# Side-chain replacements in a nanobody designed against RraB

The target is the ribonuclease E inhibitor RraB from Bacillaceae, possibly a single domain of it. The site combines a helical face, a neighbouring stretch of β-sheet and nearby loops.

Target sequence: MFFKKRKFPRDEDGDVLHALDKYGCDFSVEQTVEFVIDVPNEISGIQVLEVLKTEGYRCELDHDEEEEMWTVYCFNDMMLTYEGIVEIQNKLRDLVHPLDGEIDGWGVGLEE

Starting nanobody (VHH): EVQLVESGGRLVRTGGSLRLSCAASGDTDRILVVGWFRQAPGKEREVVAEIISSNGRTWHADFVKGRFTISRDNAKNTVYLQMNSLKPEDTAVYYCAAFYEDVSGFYSLHWGQGTQVTVSS

The two are predicted to dock like this:
Amino acid sequence: MFFKKRKFPRDEDGDVLHALDKYGCDFSVEQTVEFVIDVPNEISGIQVLEVLKTEGYRCELDHDEEEEMWTVYCFNDMMLTYEGIVEIQNKLRDLVHPLDGEIDGWGVGLEE
Amino acid sequence: EVQLVESGGRLVRTGGSLRLSCAASGDTDRILVVGWFRQAPGKEREVVAEIISSNGRTWHADFVKGRFTISRDNAKNTVYLQMNSLKPEDTAVYYCAAFYEDVSGFYSLHWGQGTQVTVSS
Repeated sequence: MFFKKRKFPRDEDGDVLHALDKYGCDFSVEQTVEFVIDVPNEISGIQVLEVLKTEGYRCELDHDEEEEMWTVYCFNDMMLTYEGIVEIQNKLRDLVHPLDGEIDGWGVGLEE
Repeated sequence: EVQLVESGGRLVRTGGSLRLSCAASGDTDRILVVGWFRQAPGKEREVVAEIISSNGRTWHADFVKGRFTISRDNAKNTVYLQMNSLKPEDTAVYYCAAFYEDVSGFYSLHWGQGTQVTVSS
């Protein structure tokens, strides 16, 4: 029995990857990553959705009527690497920031 | 869909005790693990302790063993960090975080805003 060594940087993205590794995520296969983009209103959400779809991303616009929140979810099937997660977030940020979109983290859909 | 709020951080003397609280709201039934982290100025954030939601098993980092204890109150959706025998090197902003599975099956890590603990000589 040996402790799992930390192999990711100690920042927000590295902490998610470390938690996934401790939970038993399989890093040898592609996983579906969901990037979360906050937008201030429906107009910004539609513009973000259109830009991301034009760039080839699979994405969805969601409205939480109770919280009055608008979110674009951007999905990417990828190998889970720190560099890959940072790279995609930077690309998405450049695309969405002019439209008042803000990257608000990411999650992974794990296969059962 | 989950929110975490830390509280209880304050100034305390060396050798003193303090209990931090992490109150969870929202879809709290979907939290898998809660952890306490800390970050001192100019240093990297580090994990302090963790508790598994399904079975209550805990883990504590070596630098806090025997001094800090993570616990929970499921009725209040609150996780605690009891901190005893405090030392100046325990001075940091303390964060709680939850490893969370949403209704769509996506796993992510959610953070509180942090609470400052200062241990004076």

Numbering runs sequentially along each chain and follows no antibody scheme. All structures and outcomes here are computed, so experiments might show different effects on binding.

At the start, the binder's CDR3 spans the site, with F99 and L109 on the helical face and F106 on the sheet. Each candidate is made from the best design so far, called the reference, and compared with it. Replacements are always in the binder, and target residues are identified as such.

## S108Y

S108Y in CDR3 scores far above the starting design. Serine only grazes target W106 and G107, whereas tyrosine packs against both, reaches target V36 and hydrogen-bonds to target E34. The ring probably fills unused space on the sheet while its hydroxyl meets the acid. Hydrogen bonds also appear between binder R45 and target R10, involving backbone, and between binder Y107 and target Y23. This candidate becomes the reference.

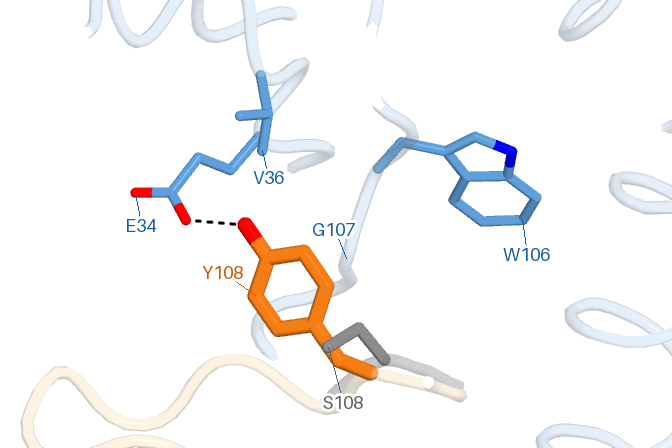
S108Y with the old side chain in gray, the new one in orange, and target E34, V36, W106 and G107 in blue. Throughout, dashed lines are the polar contacts of just the one model drawn; the description keeps to bonds found in a majority of the models.

## L32I

L32I in CDR1 scores about level with the reference. Both isomers rest against target Y23, so moving the branch point seems to matter little here. The hydrogen bond between binder R45 and target R10 disappears without evident cost. L32 stays.

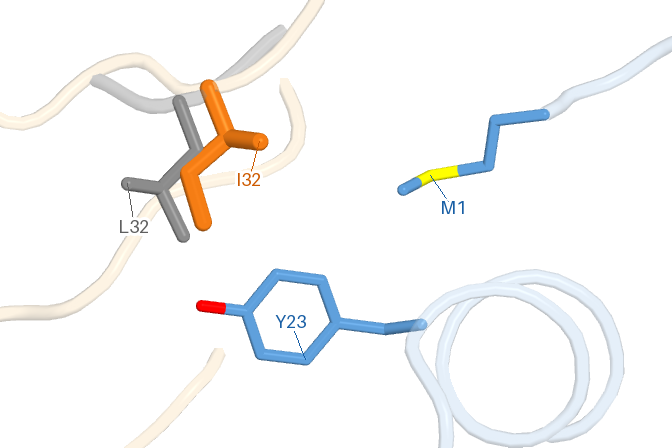
L32I beside target M1 and Y23.

## Y107D

With Y107D, the candidate scores far below the reference. The tyrosine lies against target Y23 and L110, hydrogen-bonds to the former and pairs its backbone with that of target V108. The aspartate variant cannot be placed reliably on the target. A short, charged side chain is probably a poor substitute for a ring between these largely nonpolar neighbours.

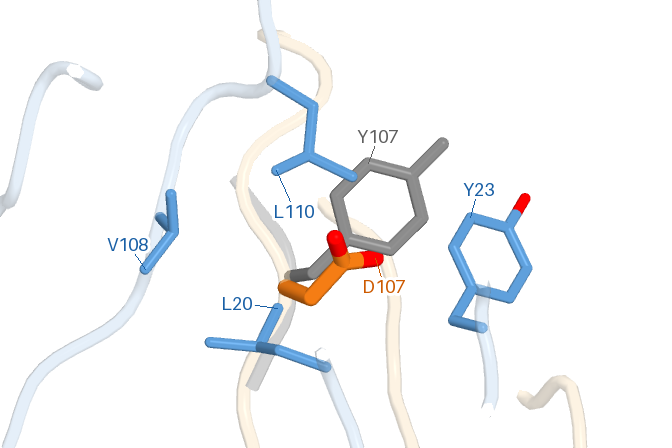
Y107D laid onto the reference pose, with target L20, Y23, V108 and L110.

## L109H

L109H scores far below the reference. Leucine touches target F2, D15 and V16, while histidine keeps only V16 of these and picks up target A19. A flat, polar ring likely fits worse than a branched hydrocarbon where the target's N-terminus meets its helix.

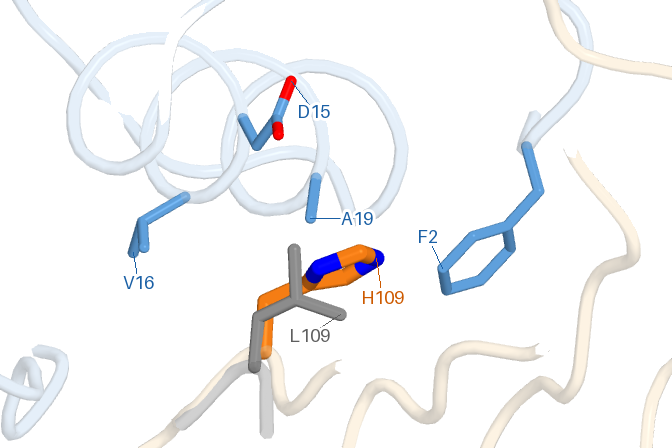
L109H among target F2, D15, V16 and A19.

## V34I + F99Y

Together, V34I + F99Y score far below the reference. Binder V34 only brushes target F2, but F99 nestles among target M1, A19, L20 and Y23. No dependable complex is predicted for the variant. The added hydroxyl may be unwelcome in that hydrophobic patch, although the extra bulk at position 34 could also be responsible.

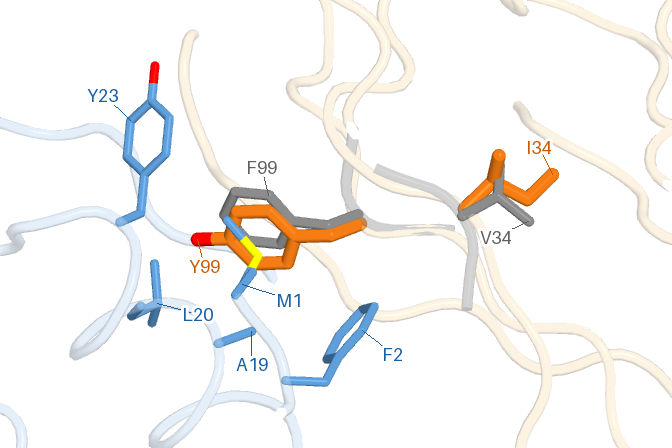
V34I + F99Y superposed on the reference pose, with target M1, F2, A19, L20 and Y23.

## F106L + Y108I

The candidate carrying F106L + Y108I scores far below the reference. Binder F106 covers target T32, E34, F75, V108 and G109, and binder Y108 adds its own packing and hydrogen bond. The variant's placement is uncertain. Two aliphatic side chains probably cannot cover the sheet as the rings do, but their separate costs cannot be read from this pair.

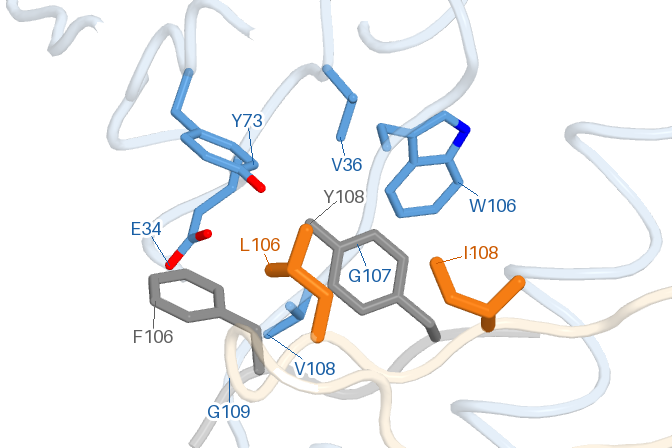
F106L + Y108I near target E34, V36, Y73 and W106 through G109.

## E50I

E50I in CDR2 scores far below the reference. This glutamate forms a salt bridge with target K22 in the starting design, but in the reference it hydrogen-bonds to the backbone of target M1 and F2 and lies against target M1 through F3. With isoleucine, no convincing pose emerges. The target's N-terminus has greasy side chains, yet its backbone apparently needs a polar partner.

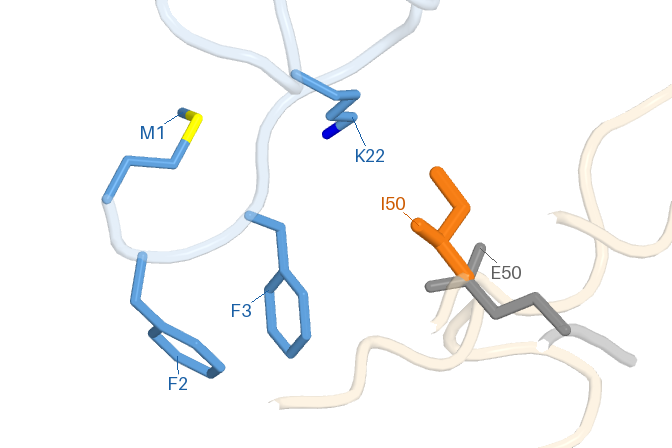
E50I with target M1, F2, F3 and K22.

## S54G + Y107F

S54G + Y107F scores above the reference, and both replacements are carried forward. Phenylalanine preserves the packing against target Y23 and L110 and the backbone bond to target V108. The hydrogen bond to target Y23 goes, as does the one between binder R45 and target R10, so the tyrosine hydroxyl looks dispensable. Position 54 has no lasting contact before or after, and the contacts do not reveal which replacement brings the gain.

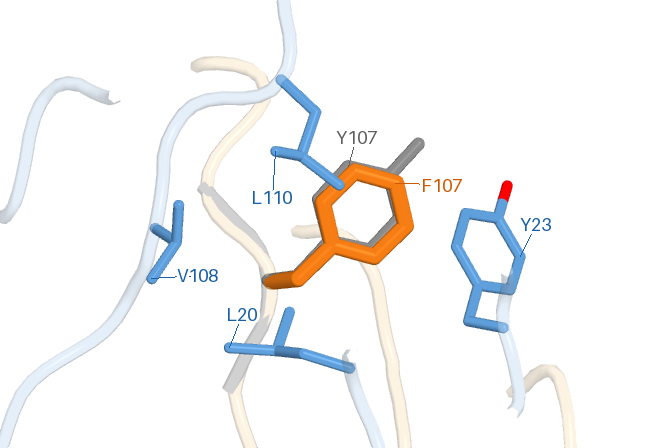
Y107F beside target L20, Y23, V108 and L110.

## W59M + Y108R

The pair W59M + Y108R scores far below the new reference. Methionine still touches target F3, as tryptophan does. Arginine forms a salt bridge with target E34 and keeps target G107, which binder F106 now also touches, but it loses target V36 and W106. Charge pairing may not repay the lost ring packing, though the smaller residue at 59 could share the blame.

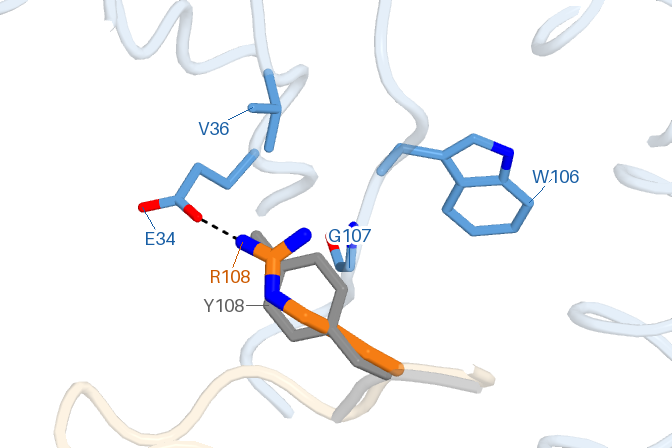
Y108R with target E34, V36, W106 and G107.

## I52A

On its own, I52A in CDR2 scores below the reference. Neither side chain has a persistent contact with the target, so the interface does not explain the drop. An effect on the loop's own shape is possible.

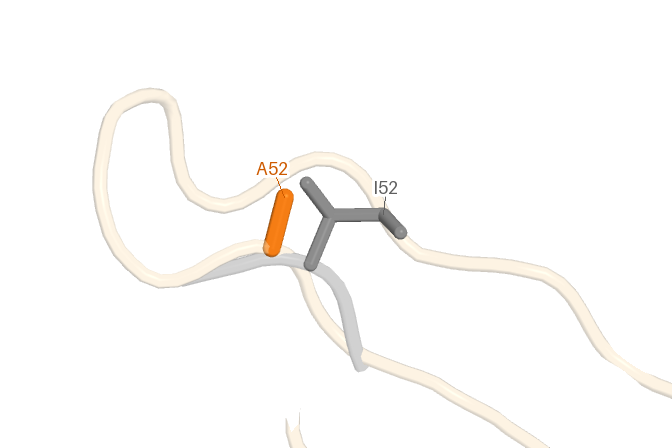
I52A, with no target residue near enough to draw.

## F106K + F107L + Y108R + L109F

F106K + F107L + Y108R + L109F scores far below the reference. These CDR3 residues normally reach from the target's sheet across to its helix and N-terminus, and the variant has no trustworthy pose. Removing three rings, adding two positive charges and enlarging the leucine probably spoils that fit, with no single replacement identifiable as the cause.

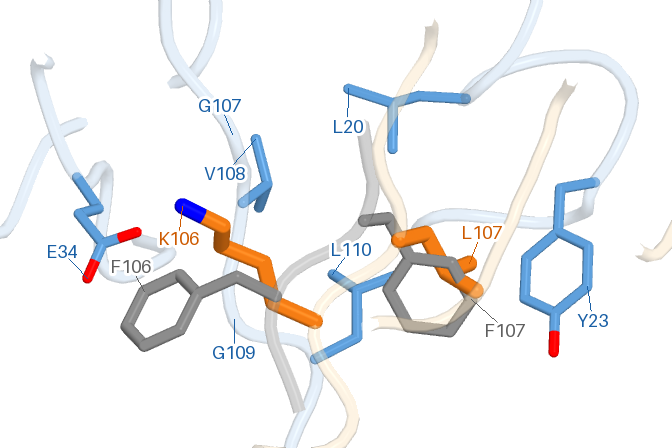
F106K and F107L laid onto the reference pose, with target L20, Y23, E34 and G107 through L110.

## F106S

F106S alone scores far below the reference. The phenylalanine spans target T32, E34, F75, V108 and G109, and with serine the prediction settles on no clear arrangement. A small polar side chain would leave most of that surface uncovered, which suggests that this ring is a main anchor.

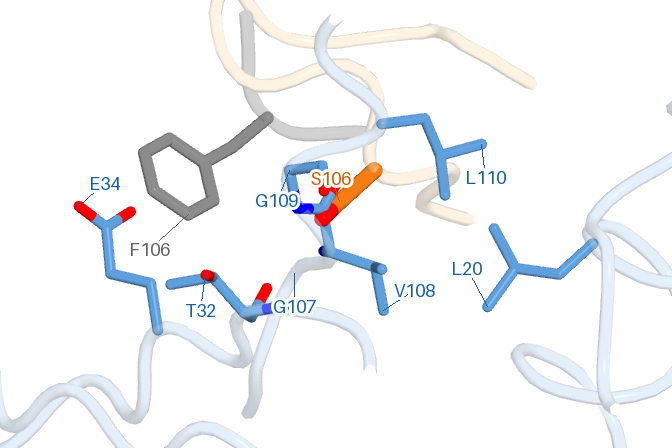
F106S superposed on the reference pose, with target L20, T32, E34 and G107 through L110.

## L32I + E50Y + A97S + F106H

Combining L32I + E50Y + A97S + F106H gives a candidate that scores far below the reference. It cannot be positioned with confidence. L32I, beside target Y23, is about neutral in an earlier candidate, and A97 only skims target F2. The likelier causes are losing the carboxylate that holds the target's N-terminal backbone and putting a more polar ring at binder position 106, but neither is isolated here.

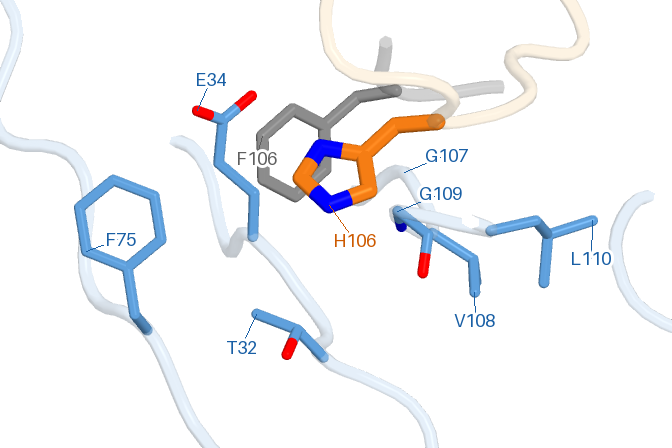
F106H laid onto the reference pose, with target T32, E34, F75 and G107 through L110.

## Y108T + L109Y

Y108T + L109Y scores far below the reference, and its predicted complex is unreliable. Threonine is probably too short to reproduce the tyrosine's reach to target E34, V36 and W106. Tyrosine at 109 may in turn be too bulky for the leucine's place among target F2, D15 and V16. Either or both could account for the result.

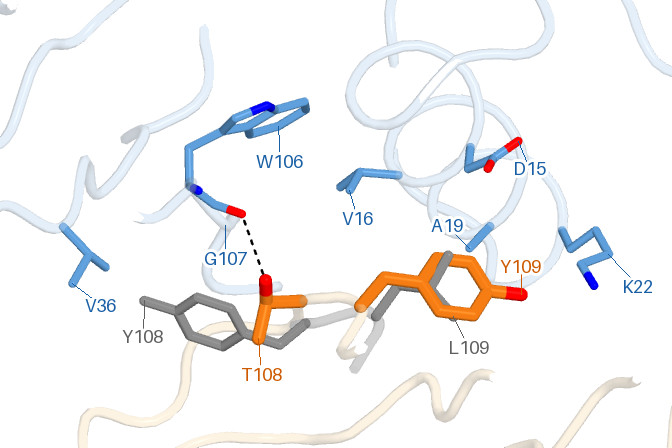
Y108T + L109Y near target D15, V16, A19, K22, V36, W106 and G107.

## Y108S

Restoring the original serine with Y108S scores far below the reference. The hydrogen bond to target E34 and the packing against target V36 vanish, leaving only glancing contact with target W106 and G107. This mirrors the first candidate and shows that the tyrosine still matters with G54 and F107 in the binder.

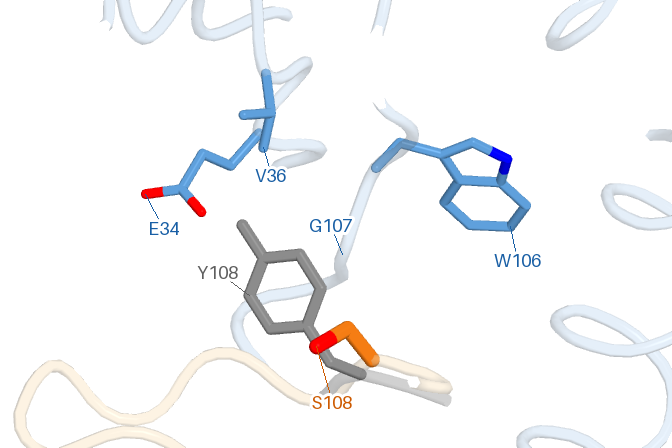
Y108S beside target E34, V36, W106 and G107.

## L109M

The L109M candidate scores below the reference. Methionine keeps the leucine's partners, target F2, D15 and V16, and binder F99 even gains a contact with target F2. Contacts alone therefore do not account for the loss. Leucine's branched, less flexible shape may simply fit better.

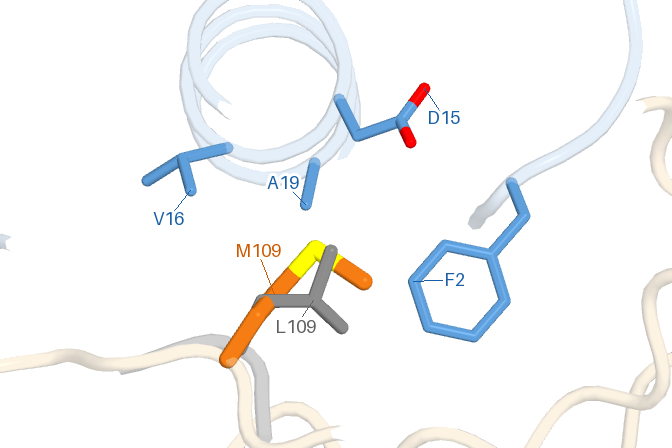
L109M among target F2, D15, V16 and A19.

## W59V

W59V in CDR2 scores below the reference. Valine still meets target F3, and binder A61 now touches that residue too. The broad indole of tryptophan probably offers the phenyl ring a better surface than these small side chains do.

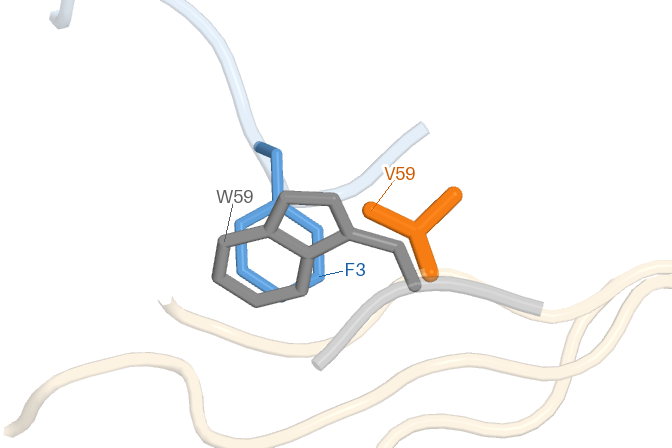
W59V next to target F3.

## F106L

As a single replacement, F106L scores far below the reference. The phenylalanine's packing around target T32, E34 and F75 gives way to an unresolved pose, even with binder Y108 intact. Since leucine fares poorly just as serine does, hydrophobicity alone seems insufficient, and the position appears to need a broad, flat ring.

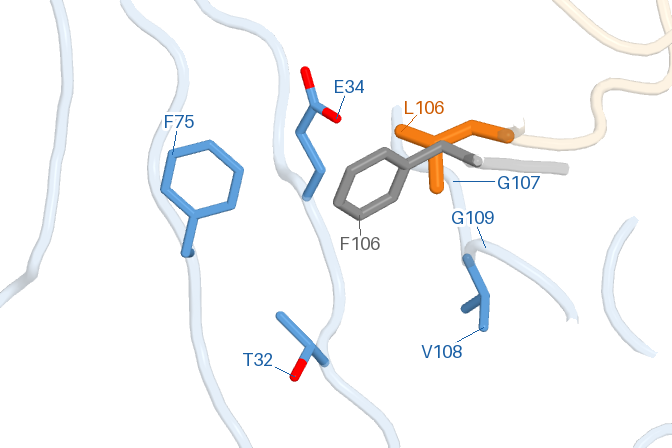
F106L with target T32, E34, F75 and G107 through G109.

## T28I + I52A + S53G + R57K

T28I + I52A + S53G + R57K scores above the reference, and all four are kept. None of these positions contacts the target consistently, before or after. Elsewhere, binder R30 gains a hydrogen bond to target Y23, while framework residues E44 and W111 stop packing against target R10 and D15, respectively. An indirect adjustment of CDR1 and CDR2 is plausible, but no single replacement can be credited. I52A is unfavorable alone, so its companions either outweigh or alter its effect.

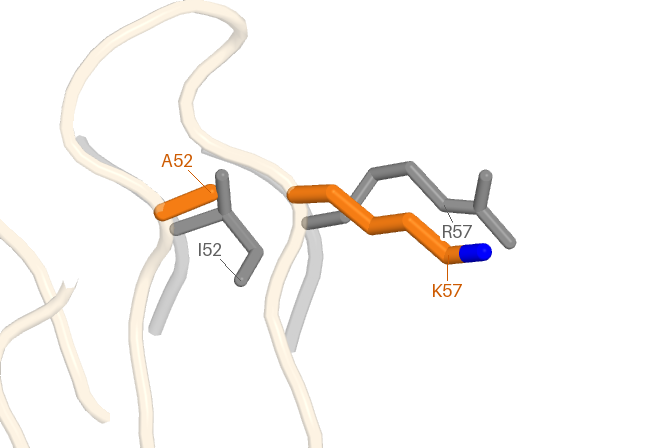
I52A and R57K, with no target residue close enough to be shown.

## The resulting design and what the target wants

The best design overall carries T28I + I52A + S53G + S54G + R57K + Y107F + S108Y. It scores far above the start, and its interface is predicted with confidence.

Final sequence: EVQLVESGGRLVRTGGSLRLSCAASGDIDRILVVGWFRQAPGKEREVVAEIAGGNGKTWHADFVKGRFTISRDNAKNTVYLQMNSLKPEDTAVYYCAAFYEDVSGFFYLHWGQGTQVTVSS

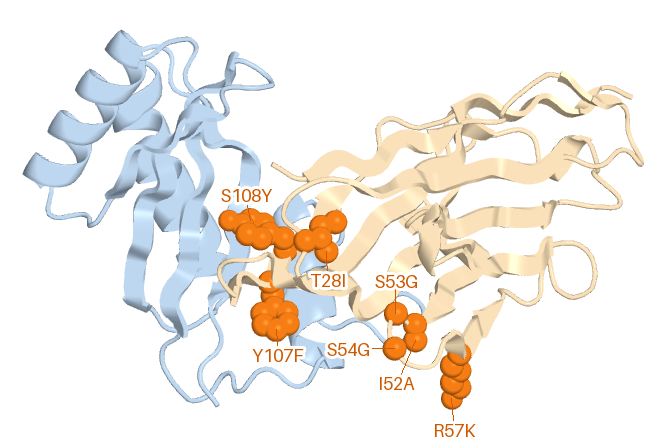
The whole final complex, with the target in pale blue, the binder in pale orange and side chains that differ from the start as orange spheres.

Above all, the predictions favor three aromatic residues followed by leucine at binder positions 106 to 109. Position 106 prefers phenylalanine, lying across the sheet around target T32, E34 and F75. Position 107 suits a ring against target Y23 and L110, with no need for a hydroxyl, and pairs its backbone with target V108. Tyrosine at 108 gives the clearest gain in predicted binding, combining packing against target V36, W106 and G107 with a hydrogen bond to target E34. At 109, leucine suits target F2, D15 and V16 better than methionine and much better than histidine.

Around this core, the models favor holding the target's N-terminus with binder E50 on its backbone and binder W59 against target F3. They also retain binder F99 on the hydrophobic helical face, though that position is only tested as part of a pair.

The changes to avoid are small, aliphatic or charged substitutes for the rings at binder positions 106 to 108, loss of the carboxylate at 50, and a smaller side chain at 59. Loop positions outside the contact surface leave more room for change, but their predicted effects are best judged in the combination actually used.